The starting design was an 88-residue minibinder of three helices, modelled against a phage tail protein.

Target sequence, possibly a single domain of the protein: MTYPAAEKTEVKLDYPVTVGSQTIEVLALRRPKVRDQLIANKQNKIDADKEVHLMALLAEVDPAVIQELDMDDYTEVQKVIVGFRQKRLASGTSSEG

Starting binder: SLRRRLRRLKSKAATAYNRAFRIFLNLPDPEATRDLAEVEKMIAELEVEVPREAGEAPPDDKMMRRIIENYEDSKRLRDELREALRRR

Predicted structure:
Amino acid sequence: MTYPAAEKTEVKLDYPVTVGSQTIEVLALRRPKVRDQLIANKQNKIDADKEVHLMALLAEVDPAVIQELDMDDYTEVQKVIVGFRQKRLASGTSSEG
Amino acid sequence: SLRRRLRRLKSKAATAYNRAFRIFLNLPDPEATRDLAEVEKMIAELEVEVPREAGEAPPDDKMMRRIIENYEDSKRLRDELREALRRR
């Protein structure tokens, strides 16, 4: 079952986030489904909240985890999402431009 | 001090990307042209500041590397947004 797991993209956090007694050092994002975008948009009116909700859905964490990210780590998560949505480049821009 | 200036520059580069990303997620947003103008302004400022601070930072400085990456990625995403908005 390697292929489904290999489709997640990991973001190693430069600044780990502590939630309760757990420290989160890595976020693993799955590819977005239409459902994920619809849920995030429907439950949030403000664009920033839509972003946070979408990220939380893809990383399968509480939105509070995303809200507590350092801005550099947040931008790395954003870059992962941009890579997913550049569908012509399925594996990112480095392969075929 | 250098570290303080680098922290501020790091925040600015990350913010530039964040704003470009928000436009990307919300296309076609009626506000996209105005919001892109803000991103262009931030990138123009970074174009001056990034090389200046890079000349001051030690080689392979992690914070400076992050700044450069976010600046370059902001330019790349800005170019995609320009194209997307022109096609509208």

All structures here were computed, and every effect on binding was judged from those models rather than measured.

The binder sat with helices 1 and 3 against a mostly helical surface. From helix 1, Y17, F21, F24 and L25 covered a patch that included the target's L54, M55, I81 and V82, while K10 and R22 paired with target D72 and E51, respectively. Helix 3 made mainly polar contacts, many of them around target K79. Each round edited the incumbent, meaning the best design up to that point.

## Round 1: T33E

T33E placed an acid on helix 2, where the threonine had no lasting contact with the target. With this edit, the design likely ranked above the starting one as a binder.

E33 made no steady contact either, so the contacts did not explain the gain. The variant became the incumbent.

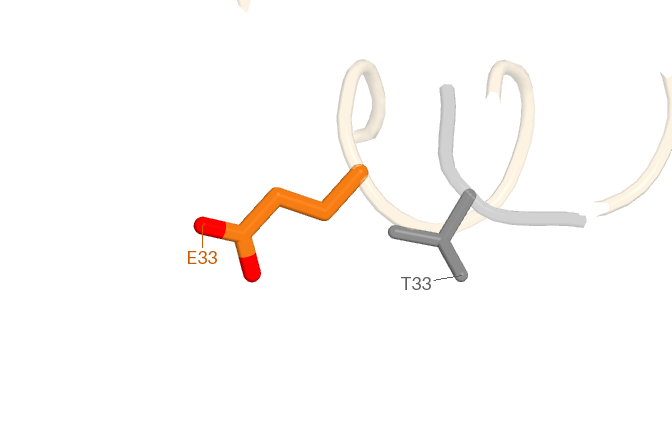
T33E, with the old side chain gray and the new one orange; target residues, blue in these close-ups, are too distant to appear here. Here and below, any dashes link polar atoms that lie close in one sampled model; the text goes by what most predictions agree on, which may be fewer bonds.

## Round 2: Y17W+A44K

Y17W enlarged a helix 1 ring that lay against target T75, Q78 and K79, and A44K altered helix 2 outside the interface. For binding, the pair was predicted to be harmful.

W17 kept the tyrosine's partners, reached target V82 and hydrogen-bonded to Q78, while binder F24 picked up target I81. The added contacts gave no explanation for the decline, a reminder that touching more of the target need not help. Neither edit was kept.

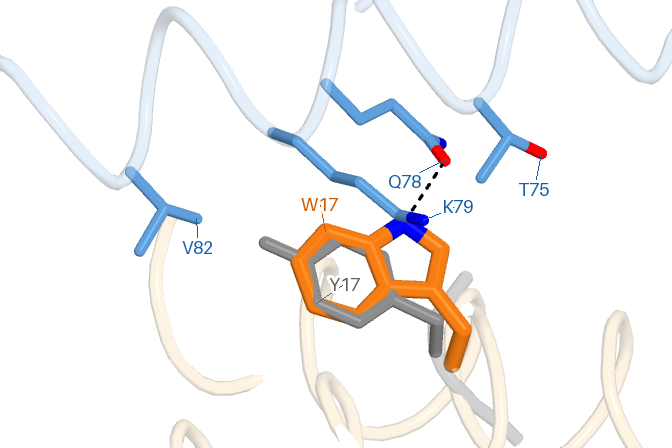
Y17W beside target T75, Q78, K79 and V82.

## Round 3: Y17W+F24L

Y17W was now paired with F24L, which replaced a helix 1 ring resting on target V82 and R85. For this variant, predicted binding deteriorated.

W17 made the same contacts as before, and L24 retained its predecessor's partners. Elsewhere, binder R22 leaned onto target E51, and binder R66 came near the similarly charged target K79. Tryptophan was the common suspect in both setbacks, but it was never tested alone. The incumbent stayed.

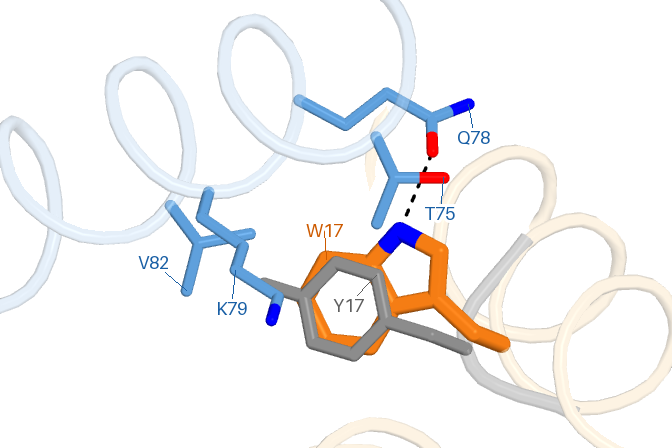
Y17W in this variant, with target T75, Q78, K79 and V82.

## Round 4: F21S+L25K

Both edits made hydrophobic helix 1 residues polar. F21 had nestled among target E51, M55, Q78, I81 and V82, and L25 had lain against E51 and L54. In the prediction, F21S+L25K rendered the binder far less potent.

The variant could not be placed reliably on the target and was dropped. Serine cannot fill the space of a phenyl ring, and a lysine's charge is costly to bury, so the pair probably disrupted the interface's hydrophobic center. Each edit's share remained unknown.

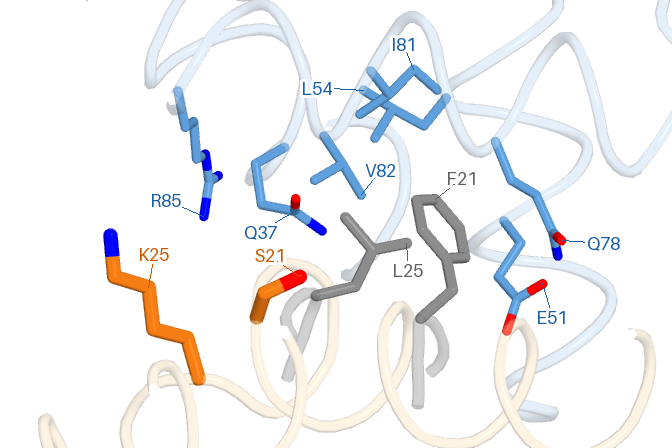
F21S+L25K laid onto the earlier design's pose, with target Q37, E51, L54, Q78, I81, V82 and R85.

## Round 5: T15S+E69S

T15S trimmed a helix 1 residue with no target partner. E69S removed a helix 3 acid that sat close to another negative charge, target E76. In the models, the pair seemed to help binding.

S69 formed a hydrogen bond to target K79. Trading repulsion for a polar contact was the likeliest reason for the gain, although T15S may have contributed. Both edits joined T33E in the incumbent.

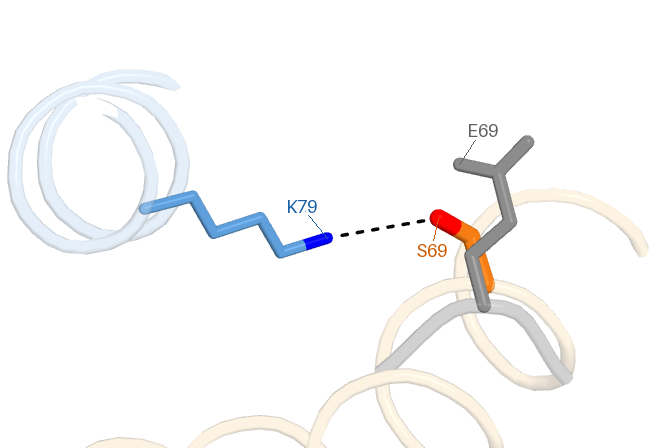
E69S beside target K79.

## Round 6: D29S+E80S

D29S changed a loop residue outside the interface. E80S shortened a helix 3 side chain that touched target Q86 and hydrogen-bonded to it. With these edits, the design likely ranked above the incumbent as a binder.

S80 preserved the hydrogen bond, S29 found no partner, and binder K10 stopped resting against target D72 while keeping their salt bridge. Serine may have offered the same bond with less flexible side chain to immobilize, but neither edit was isolated. Both were carried forward.

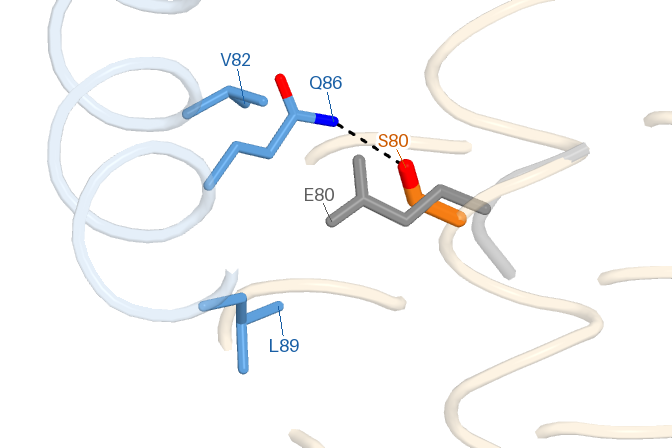
E80S with target V82, Q86 and L89.

## Round 7: R19K+R65A

These edits replaced arginines on helices 1 and 3, neither in steady contact with the target. For binding, the pair was predicted to be inconsequential.

K19 and A65 also went unpartnered, which probably explained the tolerance. Binder K10 settled back against target D72 without evident benefit, and the incumbent stood.

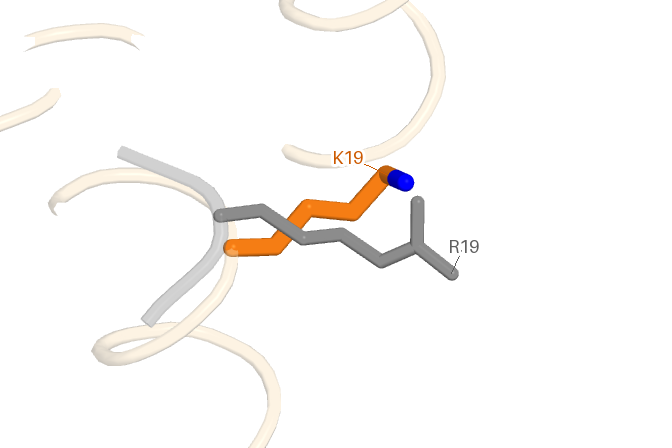
R19K, with no target residue near enough to draw.

## Round 8: L25A+D73N

L25A cut back the helix 1 leucine that touched target E51 and L54. D73N neutralized the helix 3 aspartate that lay against target K79 in a salt bridge. For this variant, predicted binding deteriorated sharply.

No dependable bound arrangement emerged, and the edits were discarded. Losing hydrophobic coverage and a charge pair together was a plausible cause. As in round 4, a companion edit obscured how much L25 itself mattered.

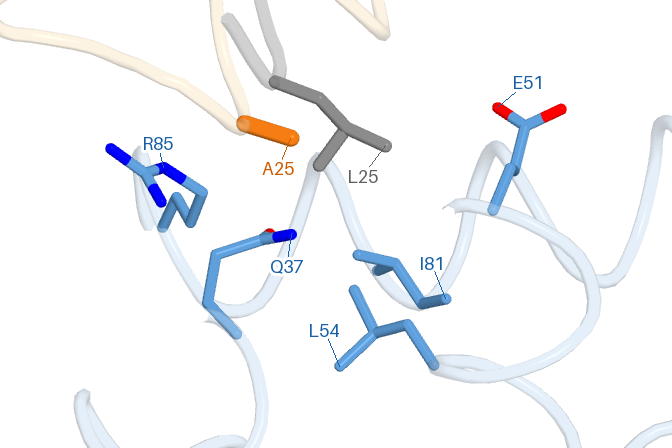
L25A with target Q37, E51, L54, I81 and R85.

## Round 9: P28D

P28D exchanged a rigid proline for an acid in the loop after helix 1, where it had no target partner. The edit left the binder neither more nor less potent in the prediction.

D28 stayed out of the interface. Binder L25 lost touch with target L54, suggesting that this particular contact was dispensable. The incumbent kept its proline.

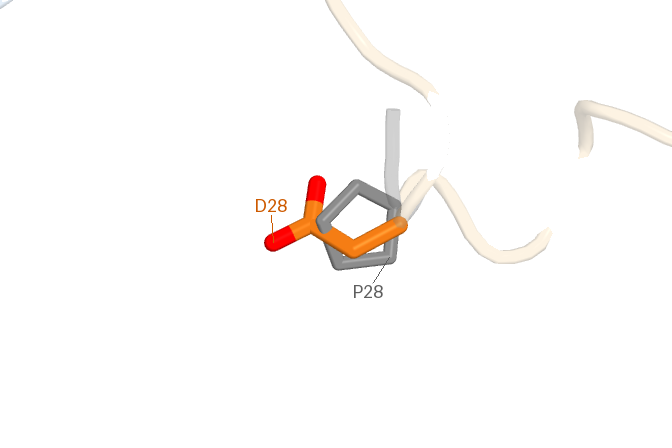
P28D, with no target residue in drawing range.

## Round 10: E31A+G55A

E31A+G55A put alanines at two helix 2 positions that did not engage the target. The pair looked binding-neutral in the models.

Neither alanine gained a contact. Alanine generally suits a helix better than glycine does, but any such benefit did not show in predicted binding, and neither edit was adopted.

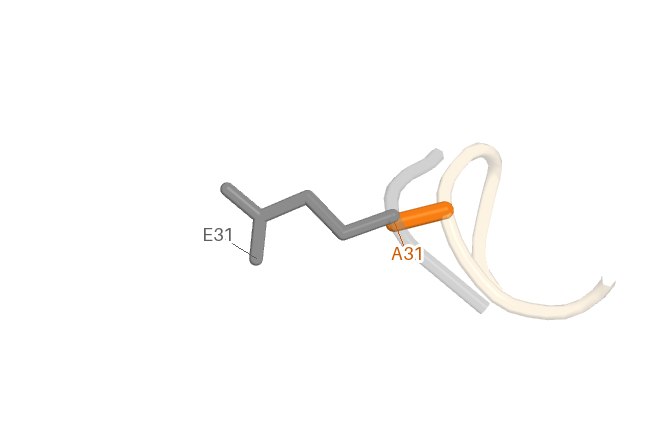
E31A, too far from the target for its residues to appear.

## Round 11: G55A

G55A was next made alone, adding a methyl group to the same unpartnered helix 2 position. With it, the design likely ranked alongside the incumbent as a binder.

A55 had no steady target contact, and binder L25 again slipped off target L54. The result suggested that round 10 had not hidden two opposing effects. Glycine was retained.

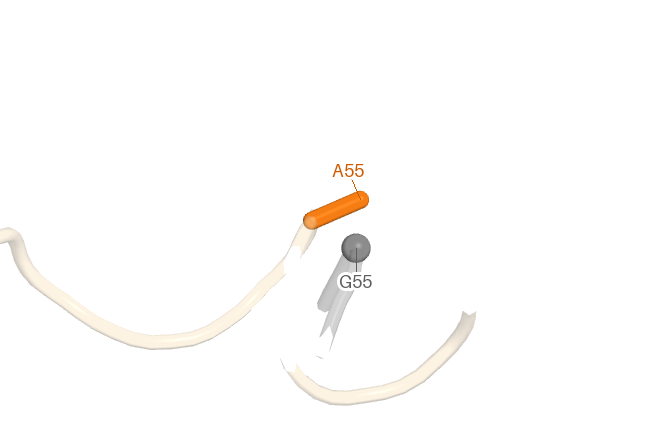
G55A, with no target residue close enough to show.

## Round 12: E45S+G55A

E45S removed a helix 2 acid and came together with G55A; neither original residue held on to the target. The computed effect on binding was negligible.

The replacements were equally uninvolved, and the contact between binder L25 and target L54 lapsed once more. Swapping an acid for serine thus appeared to be no general recipe. The incumbent was unchanged.

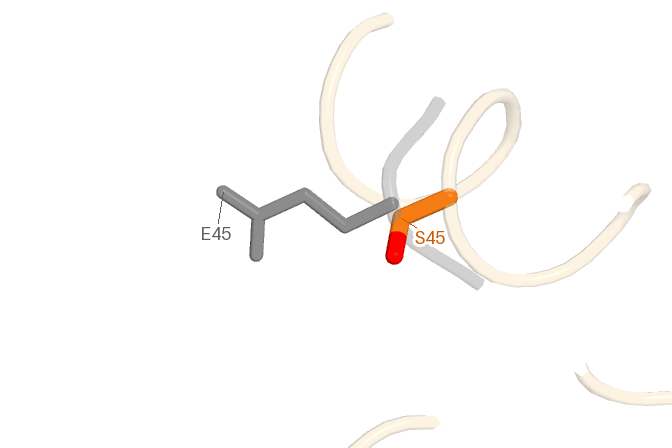
E45S, with no target residue nearby to draw.

## Round 13: R19K+R34A

R19K conserved a positive charge on helix 1, while R34A removed one from helix 2. Neither arginine had a regular target partner. For this variant, predicted binding persisted about unchanged.

Binder K10 again rested on target D72, but K19 and A34 remained outside the interface, probably too uninvolved to matter. The variant was set aside.

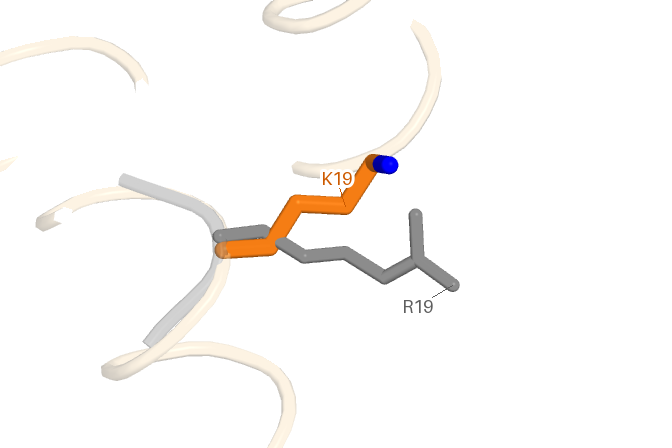
R19K in this variant, with no target residue in range.

## Round 14: D73Q

D73Q put a longer, neutral amide in place of the helix 3 aspartate salt-bridged to target K79. The edit rendered the binder less potent in the prediction.

Q73 still lay against K79, but the salt bridge was gone, and renewed packing of binder K10 on target D72 did not compensate. This single edit pointed to the negative charge as the useful feature, consistent with the loss when D73N accompanied L25A. D73 stayed.

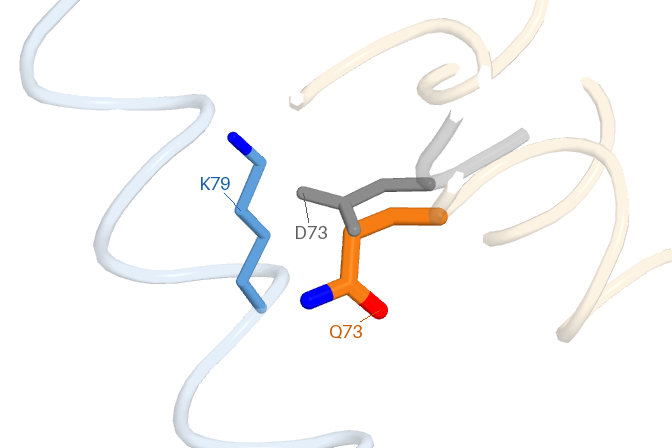
D73Q beside target K79.

## Round 15: S11P+R19K

S11P introduced a proline into helix 1 alongside R19K, both at positions without lasting target contact. The pair seemed neutral for modelled binding.

Neither new residue engaged the target. Proline lacks a backbone amide hydrogen and often bends helices, so this apparent tolerance was no assurance of a stable fold. The edits were not carried forward.

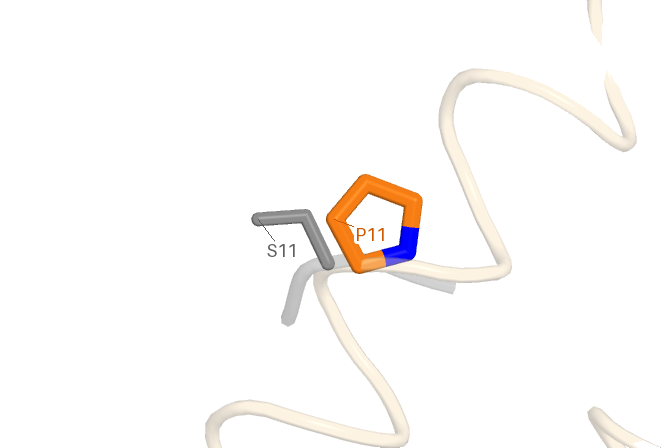
S11P, with no target residue close enough to include.

## Round 16: R66H

R66H replaced the helix 3 arginine that formed salt bridges with target D14, D72 and E76 and also pressed against D72. With histidine there, the design likely ranked below the incumbent as a binder.

H66 still touched D72 but made no salt bridges. Shorter and mostly uncharged at neutral pH, histidine was probably a poor match for this acidic cluster. The arginine was retained.

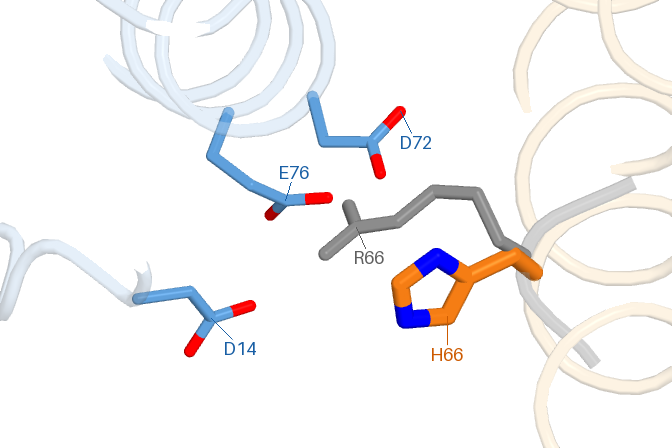
R66H with target D14, D72 and E76.

## Round 17: M63I+R65A

M63I+R65A changed two helix 3 residues that lacked steady target contacts. For binding, the pair was expected to make little difference.

I63 and A65 gained no partners, though binder K10 leaned on target D72 again. The contrast between dispensable R65 and its sensitive neighbor R66 suggested that placement mattered more than charge alone. The incumbent held.

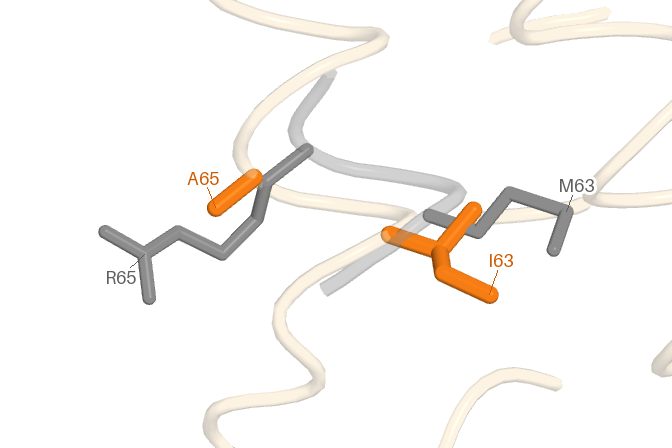
M63I+R65A, with no target residue near enough to show.

## The resulting design

The best design came from round 6 and carried T15S+D29S+T33E+E69S+E80S. Its predicted binding was far better than that of the starting design, and its confidently modelled interface also included a hydrogen bond from binder N18 to target Q78.

Final binder: SLRRRLRRLKSKAASAYNRAFRIFLNLPSPEAERDLAEVEKMIAELEVEVPREAGEAPPDDKMMRRIISNYEDSKRLRDSLREALRRR

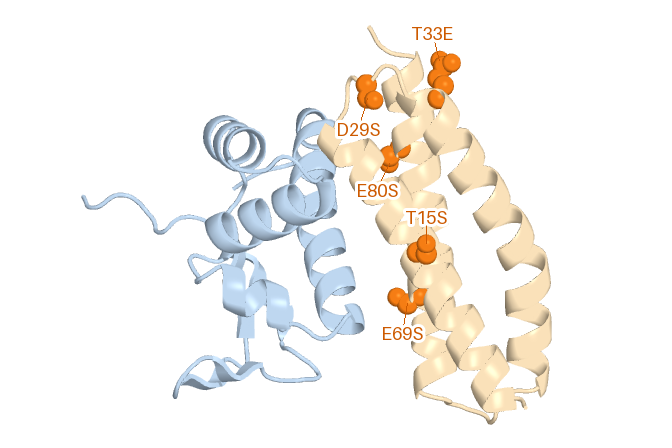
The whole final complex, with the target pale blue, the binder pale orange and side chains that differ from the start as orange spheres.

The predictions favored a hydrophobic center flanked by matched charges. On binder helix 1, that meant aromatic Y17, F21 and F24 with aliphatic L25, covering the surface around target L54, I81 and V82, although the evidence came only from paired edits. Single edits made a clearer case on helix 3, for a long, positive side chain at 66 facing target D14, D72 and E76, and an acid at 73 facing target K79. Small polar residues at binder positions 69 and 80 suited target K79 and Q86, respectively.

The models argued against neutralizing R66 or D73 and, less directly, against small or polar replacements at 21 and 25, tryptophan at 17, and an acid at 69 beside target E76. Edits confined to positions outside the interface usually left predicted binding unchanged, with T33E the unexplained exception.